The surface covered by this nanobody (VHH) is a largely helical patch on a monooxygenase from Alphaproteobacteria, where small nonpolar and aromatic side chains lie among charged ones. All structures and binding changes described here are computed predictions, not laboratory measurements.

The target sequence, possibly a single domain of the enzyme, is: MPRDRLEGLFRAAVPEYARVPGLIRKYFTIGDDNRAGGIYLWSSRAAAEAWYNDAWKAGVAKRWGAPANVSYFAVPALVDGQTPDFPAAK

The starting nanobody sequence is: QVQLQESGGGLVQPGGSLRLSCAASGSAFSRNLVGWYRQVPGKERELVATINIARETDFADSARGRFTISRGNAKNTVYLQMNNLKPEDTAVYYCWSISFPSGGDETWGQGTQVTVSS

Predicted structure:
Amino acid sequence: MPRDRLEGLFRAAVPEYARVPGLIRKYFTIGDDNRAGGIYLWSSRAAAEAWYNDAWKAGVAKRWGAPANVSYFAVPALVDGQTPDFPAAK
Amino acid sequence: QVQLQESGGGLVQPGGSLRLSCAASGSAFSRNLVGWYRQVPGKERELVATINIARETDFADSARGRFTISRGNAKNTVYLQMNNLKPEDTAVYYCWSISFPSGGDETWGQGTQVTVSS
Repeated sequence: MPRDRLEGLFRAAVPEYARVPGLIRKYFTIGDDNRAGGIYLWSSRAAAEAWYNDAWKAGVAKRWGAPANVSYFAVPALVDGQTPDFPAAK
Repeated sequence: QVQLQESGGGLVQPGGSLRLSCAASGSAFSRNLVGWYRQVPGKERELVATINIARETDFADSARGRFTISRGNAKNTVYLQMNNLKPEDTAVYYCWSISFPSGGDETWGQGTQVTVSS
């Protein structure tokens, strides 16, 4: 998929995540290798595990031909910097 | 299990209009990103239009200004209104849906033929 098309798909997906239980924030990511991914901040480990359930994992495996790779990190602190702009304004 | 069924294809003269419909069986269609792709034989499928749950739309350059897309609130349906059709719009049109809670699982319809010819 061309990178511009993937970016458009991500922007279209934004409203779909607004009501996910326990989701605080998601960054839609494209790696330097053009791999699509996500960085999610969850209110709890339980909320994250409810999202990354068996159906979700099966869908990822079907779409990509490989198992989902989920890594968990504790986030003991967070700061929002003073830089005002998100690139491309939203 | 979601299944998509297209309808509304057919033969039309250049400059004419067609309205394609896509009906979903199953539960989650109204919460998916949905849209239409088309395919000319021997070529890859190309995106035509998408509409998300917030009803924001996006179109391929070839369709912008001529096509519109909408979705029914009370129905698991999505519509593609195609106006000012040209011979190059001749293709099989596929309804398409992607579910993010299901890991980006895609669903495709069987396709409906649109032919624009004198």

Numbering runs sequentially along each chain and follows no antibody scheme. Every substitution is in the binder, and each mutant is built on and compared with the baseline, the best design so far. At the outset, the binder's CDR1 and CDR2 loops meet the target around Ala12, Pro15 and Glu16, while CDR3 stretches from target Ala13 and Tyr17 to Trp51, Lys62 and Arg63.

The first mutant combines A54L in CDR2 with S102I in CDR3. Ala54 rests against target Pro15, and Ser102 grazes target Ala55, Trp56, Gly59 and Val60. The mutant ranks lower, and the starting design remains the baseline. No reliable binding geometry emerges; added bulk may be responsible, but the two sites cannot be separated.

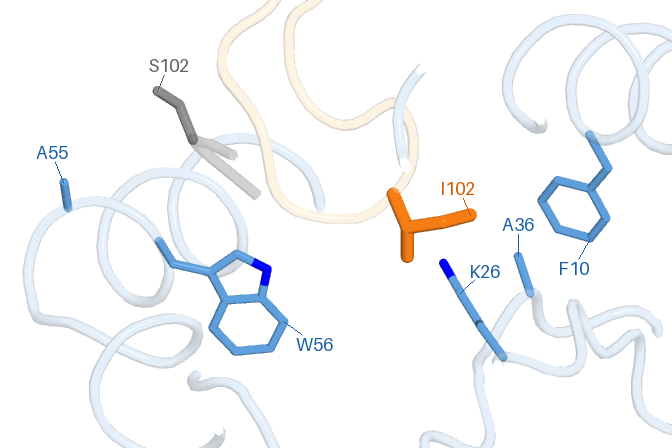
S102I, overlaid on the baseline pose near target Ala55 and Trp56, with the old side chain in gray, the new one in orange and target residues in blue. Throughout, dashed lines are the polar contacts of just the one model drawn; the text follows the consensus of the predictions, so the two can differ.

G104A adds a methyl group to a CDR3 glycine whose backbone hydrogen-bonds to target Arg63. The substitution is predicted to impair binding and is dropped. The binder's placement becomes uncertain, perhaps because the loop needs a backbone conformation or a close approach that glycine allows most easily.

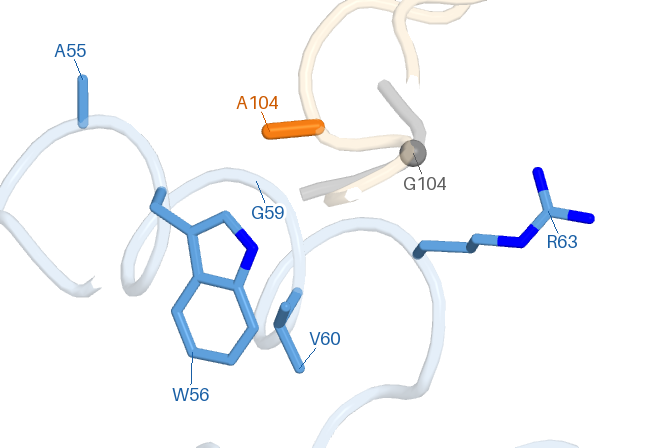
G104A, overlaid on the baseline pose, with target Gly59, Val60 and Arg63.

E56V removes a CDR2 charge at the fringe of target Pro15, while F100W enlarges a CDR3 ring lying against target Ala13, Glu16 and Tyr17. Predicted binding is weaker, and neither substitution is kept. The complex is too poorly defined to show whether the larger ring or the lost carboxylate matters more.

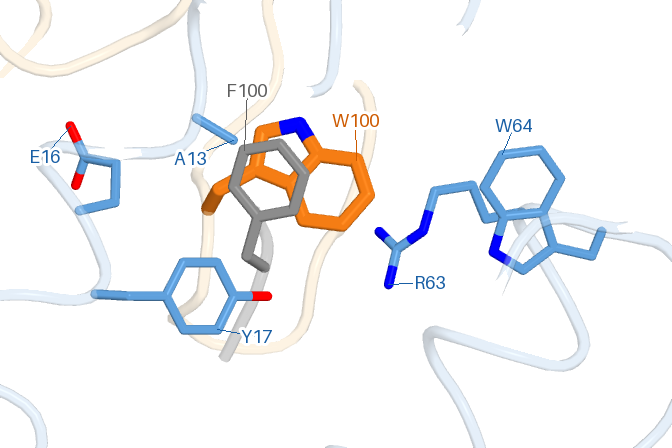
F100W among target Ala13, Glu16, Tyr17, Arg63 and Trp64.

In CDR1, L33F replaces a leucine that contacts target Ala12 and makes a backbone hydrogen bond to target Glu16. The result is a predicted loss, leaving the baseline unchanged. New contacts cannot be assigned with confidence, but a rigid aromatic ring plausibly fits less well than leucine against this helix.

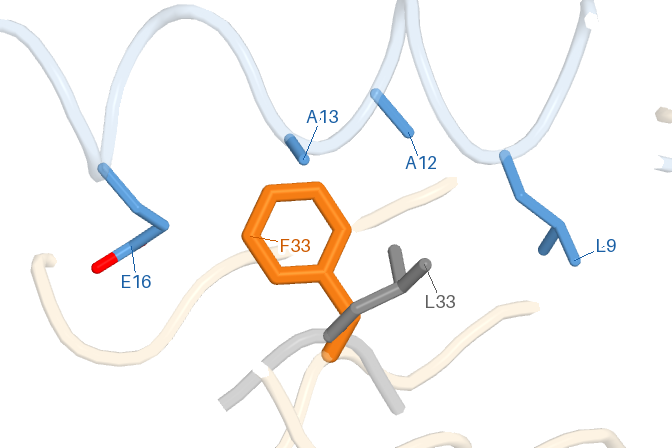
L33F beside target Leu9, Ala12, Ala13 and Glu16.

A54V and S102R alter the alanine on target Pro15 and the serine that skims target Ala55, Trp56, Gly59 and Val60. This mutant ranks higher and becomes the baseline. Val54 still meets Pro15, Arg102 remains in only light contact, and binder Asn52 now packs against target Ala12. Valine may cover the nonpolar proline ring more fully, although neither substitution can be credited alone.

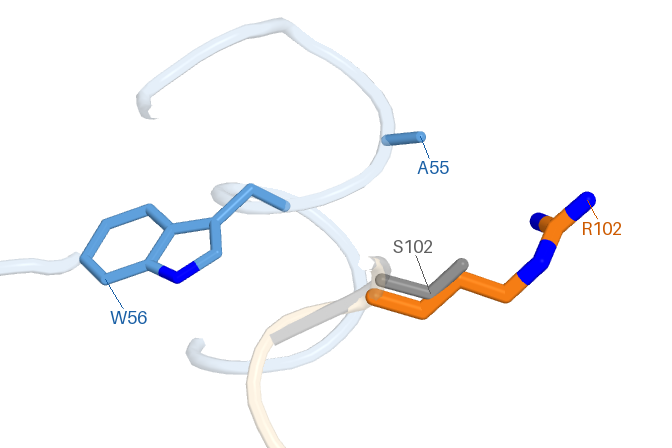
S102R near target Ala55 and Trp56.

A28I and V34A change CDR1 residues that have no persistent contact with the target. Together they are predicted to improve binding, and both are carried forward. The new side chains make no steady contact either, so the interface does not explain the gain; an effect on loop shape is one possibility.

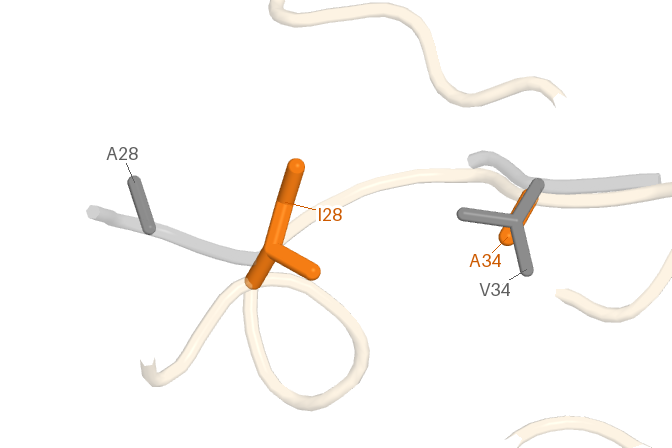
A28I and V34A, with no target residue close enough to be drawn.

V54L lengthens the side chain resting on target Pro15. The mutant ranks lower, so Val54 stays. Leu54 still touches Pro15, which suggests that shape matters here and that the shorter, beta-branched valine is the closer match.

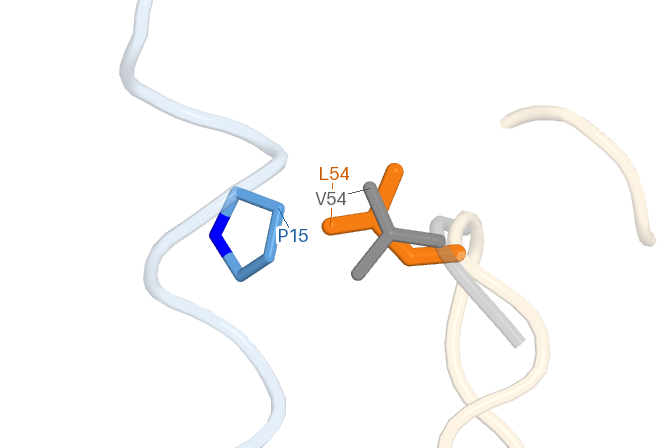
V54L next to target Pro15.

V54G removes that same side chain from target Pro15, and G104F puts a ring on a glycine that, in this baseline, only brushes target Arg63. A large predicted loss follows, and the pair is discarded. The binder has no dependable placement. Lost packing and a distorted CDR3 could both contribute, the latter in keeping with G104A.

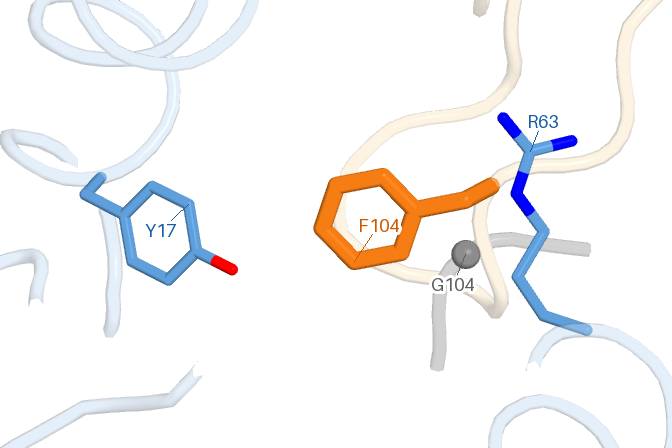
G104F with target Tyr17 and Arg63.

L33H and F100Y introduce polar groups at two nonpolar contacts: Leu33 lies on target Ala12, its backbone bonded to Glu16, and Phe100 lies on target Ala13, Glu16 and Tyr17. Predicted binding is much weaker, and the baseline stands. No well-defined complex results. Burying either polar group without a hydrogen-bond partner could be costly.

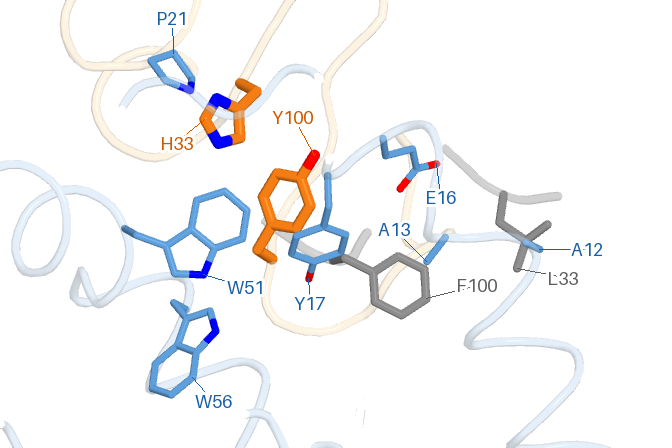
L33H and F100Y with target residues including Ala12, Ala13, Glu16 and Tyr17.

L33R places a charge where leucine meets target Ala12 and Glu16, and R102Y replaces the arginine loosely adjoining target Ala55, Trp56, Gly59 and Val60. The mutant ranks far lower and is not retained. Its contacts are unresolved. Arginine seems a poor partner for the methyl group of Ala12, even with Glu16 nearby, but Tyr102 may share the blame.

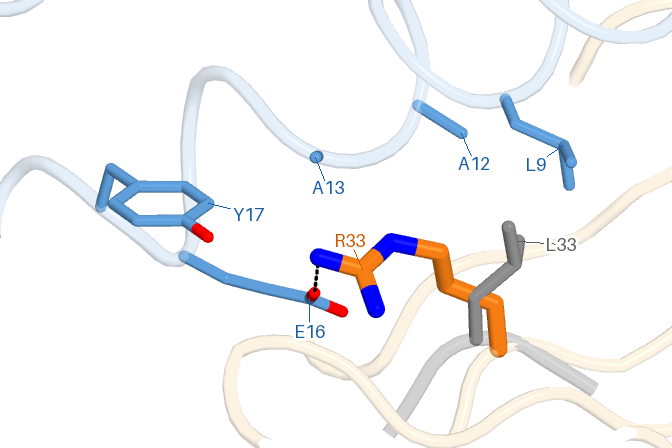
L33R with target Leu9, Ala12, Ala13, Glu16 and Tyr17.

I53V trims a CDR2 residue packed against target Pro15 and Glu16, while F100L takes the ring away from target Ala13, Glu16 and Tyr17. The pair is predicted to diminish binding greatly and is dropped. Val53 keeps the same partners. Leu100 leaves Glu16, contacts target Phe10, Ala13 and Tyr17, and forms a backbone hydrogen bond with Tyr17. Binder Tyr37 also gains a hydrogen bond to target Arg5, and binder Pro101 reaches target Glu16 and Tyr17. These additions do not account for the loss, and may reflect a shift into a poorer overall fit.

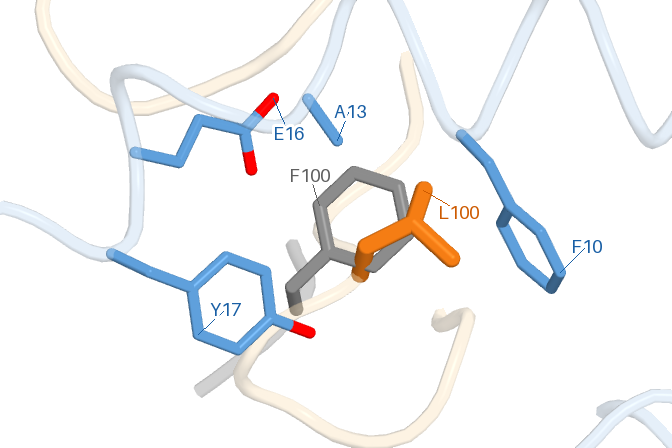
F100L with target Phe10, Ala13, Glu16 and Tyr17.

R102Y and G103V change neighbors in CDR3. Arg102 lightly touches the target helix around Ala55 and Trp56, and Gly103 shares a backbone-to-backbone hydrogen bond with target Val60. The predicted loss is large, so the baseline is unchanged. The binding geometry is uncertain; a branched residue at 103 may hinder the close backbone approach, though its effect is not isolated.

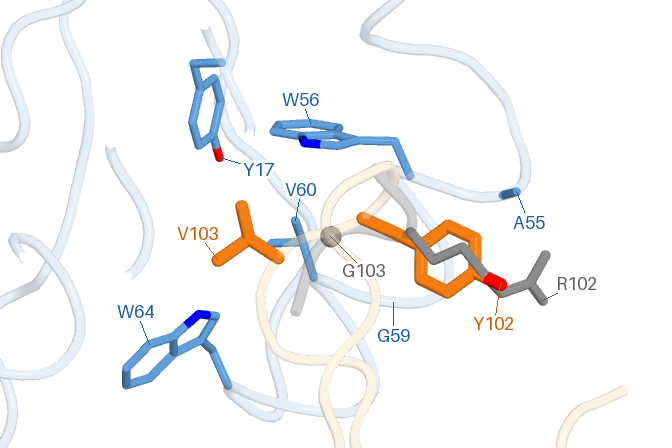
R102Y and G103V, overlaid on the baseline pose, with target Ala55, Trp56, Gly59 and Val60.

I53N and F100K put an amide and a charge in place of the hydrophobic side chains covering target Ala13, Pro15, Glu16 and Tyr17. This mutant ranks far lower and is set aside. It cannot be placed reliably on the target. Lost nonpolar packing probably outweighs any attraction between lysine and target Glu16.

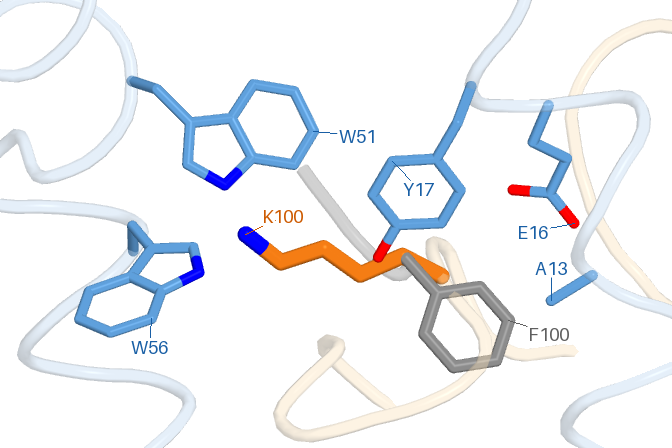
F100K, overlaid on the baseline pose, with target Ala13, Glu16, Tyr17, Trp51 and Trp56.

I53L moves the branch point of the side chain on target Pro15 and Glu16, and R102Q neutralizes the arginine that skirts target Ala55 and Trp56. Predicted binding falls sharply, and neither is kept. With no trustworthy complex, the cause is open: isoleucine's shape, arginine's reach or charge, or both.

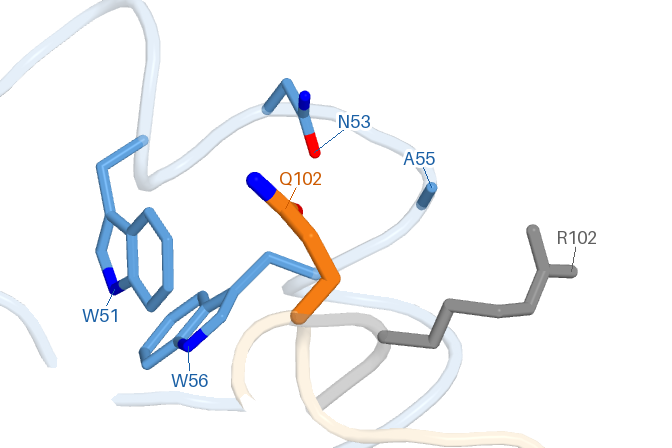
R102Q with target Trp51, Asn53, Ala55 and Trp56.

N32I replaces a CDR1 residue in marginal contact with target Glu16, and D105F replaces the CDR3 aspartate that forms a salt bridge with target Lys62. The combination is predicted to impair binding severely and is discarded. Its interface is ill defined, but phenylalanine cannot preserve the charge pair, a likely part of the cost.

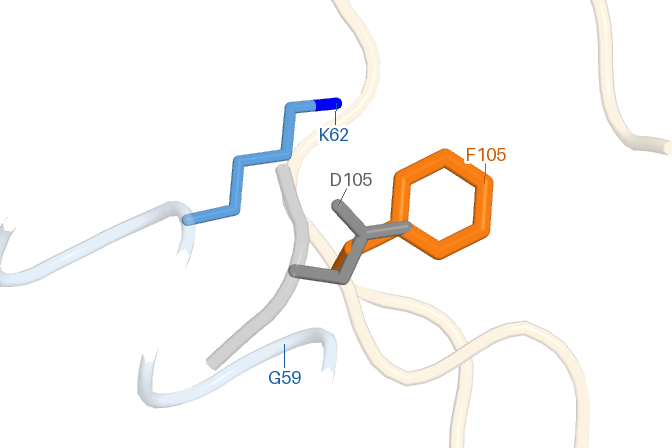
D105F, overlaid on the baseline pose, with target Gly59 and Lys62.

R31L removes a positive charge from CDR1, where Arg31 only just reaches target Glu16. The mutant ranks far lower, so Arg31 stays. No convincing complex is obtained, and so slight a contact does not explain the size of the effect. Arginine may supply longer-range attraction to Glu16 or support the loop.

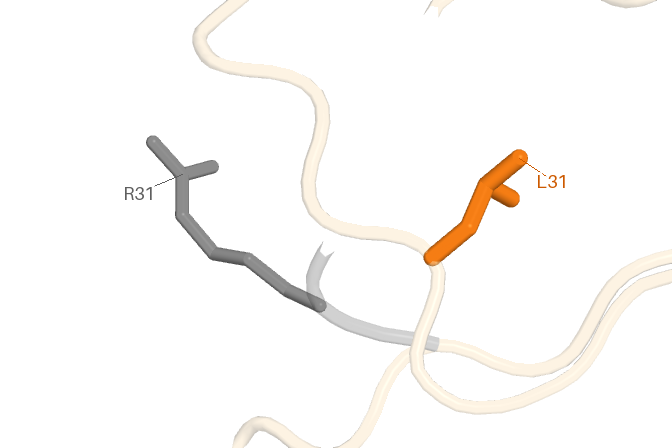
R31L, overlaid on the baseline pose, with no target residue close enough to be drawn.

P101A replaces the CDR3 proline that sits against target Trp51. It is predicted to boost binding and joins the baseline. Ala101 keeps the Trp51 contact, binder Ile53 gains packing with target Arg19, and binder Leu33 loses its backbone hydrogen bond to target Glu16. Releasing proline's backbone constraint may let the loops settle more favorably.

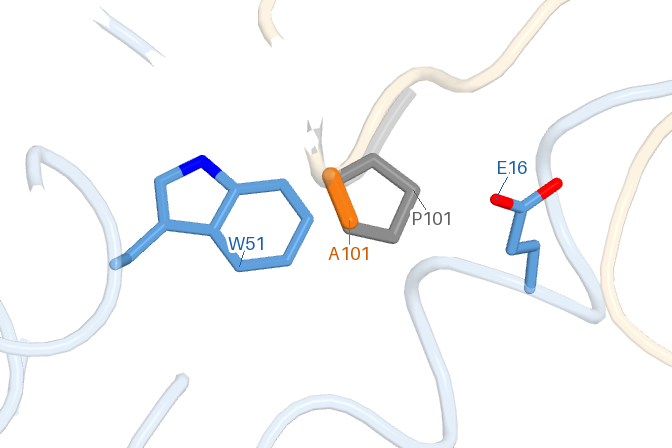
P101A with target Glu16 and Trp51.

F100Y, on its own, adds a hydroxyl to the ring contacting target Ala13, Glu16 and Tyr17. Predicted binding is essentially unchanged, and Phe100 is retained. Tyr100 keeps Ala13 and Tyr17 but no longer packs against Glu16. Either ring apparently serves, which points toward His33 as the cause of the earlier loss with L33H and F100Y, although the baseline has since changed.

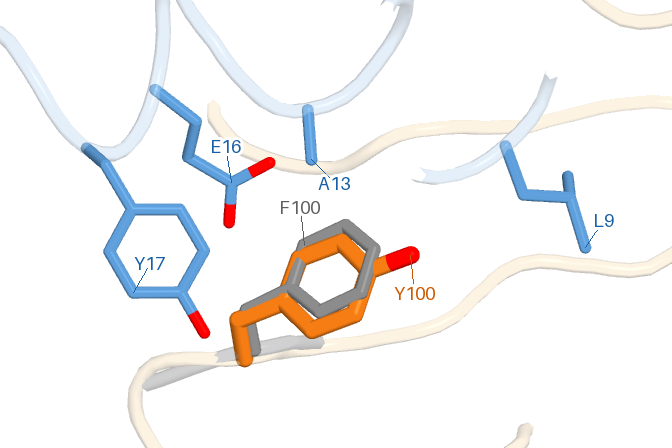
F100Y with target Leu9, Ala13, Glu16 and Tyr17.

G103Y and G104K add large side chains to glycines whose backbones hydrogen-bond to target Val60 and Arg63, respectively. The outcome is a large predicted loss, and both glycines stay. Tyr103 lies against target Trp56, Gly59, Val60 and Arg63 and hydrogen-bonds to Trp64, whereas Lys104 finds no lasting partner. Binder Leu47 and Phe100 pick up target Leu9, and binder Ile98 meets target Arg63. However, both backbone hydrogen bonds disappear, Ile53 leaves target Arg19, and Phe100 leaves target Glu16 and Tyr17. The added bulk seems to displace the binder from its more favorable contacts.

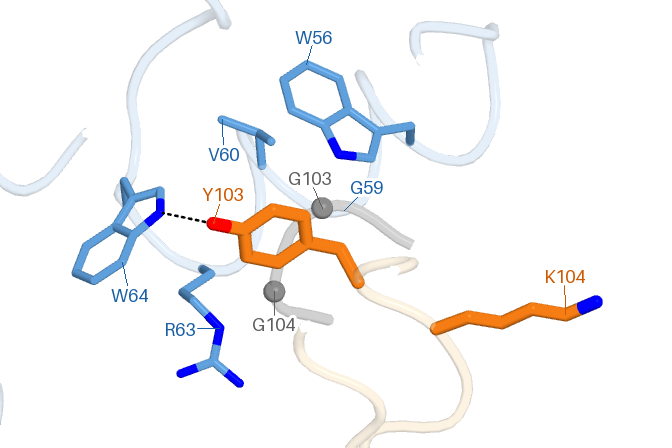
G103Y and G104K with target Trp56, Gly59, Val60, Arg63 and Trp64.

The best design carries A28I, V34A, A54V, P101A and S102R. It ranks far higher than the starting nanobody, and its interface is predicted with confidence.

Its sequence is: QVQLQESGGGLVQPGGSLRLSCAASGSIFSRNLAGWYRQVPGKERELVATINIVRETDFADSARGRFTISRGNAKNTVYLQMNNLKPEDTAVYYCWSISFARGGDETWGQGTQVTVSS

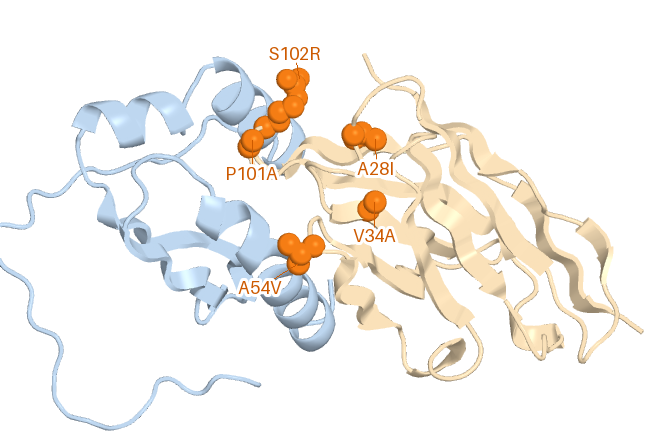
The final complex, with the target in pale blue, the binder in pale orange and side chains that differ from the start as orange spheres.

Against the target helix bearing Ala12, the predictions favor closely sized hydrophobic side chains: binder Leu33 on Ala12, Ile53 across Pro15, Glu16 and Arg19, valine rather than leucine at 54 on Pro15, and phenylalanine or tyrosine at 100 against Ala13 and Tyr17. Binder Asn52 hydrogen-bonds to the target Ala12 backbone and framework Leu47 contacts target Arg5, though neither is varied here.

Across the rest of the site, they favor a CDR3 with alanine rather than proline at 101 on target Trp51, and glycines at 103 and 104 for backbone hydrogen bonds to target Val60 and Arg63. Binder Asp105 and Glu106 complement the charges of target Lys62 and Arg63. Binder Arg102, which finally rests on target Ala55, and the noncontacting Ile28 and Ala34 are supported only as members of paired substitutions.

The predictions disfavor phenylalanine at binder position 33, leucine in place of Arg31, and even a methyl group at 104. Paired mutants also caution against bulk at 103, charge at 33 or 100, replacing Ile53, and removing the acid at 105. On this surface, extra contacts do not by themselves bring stronger predicted binding.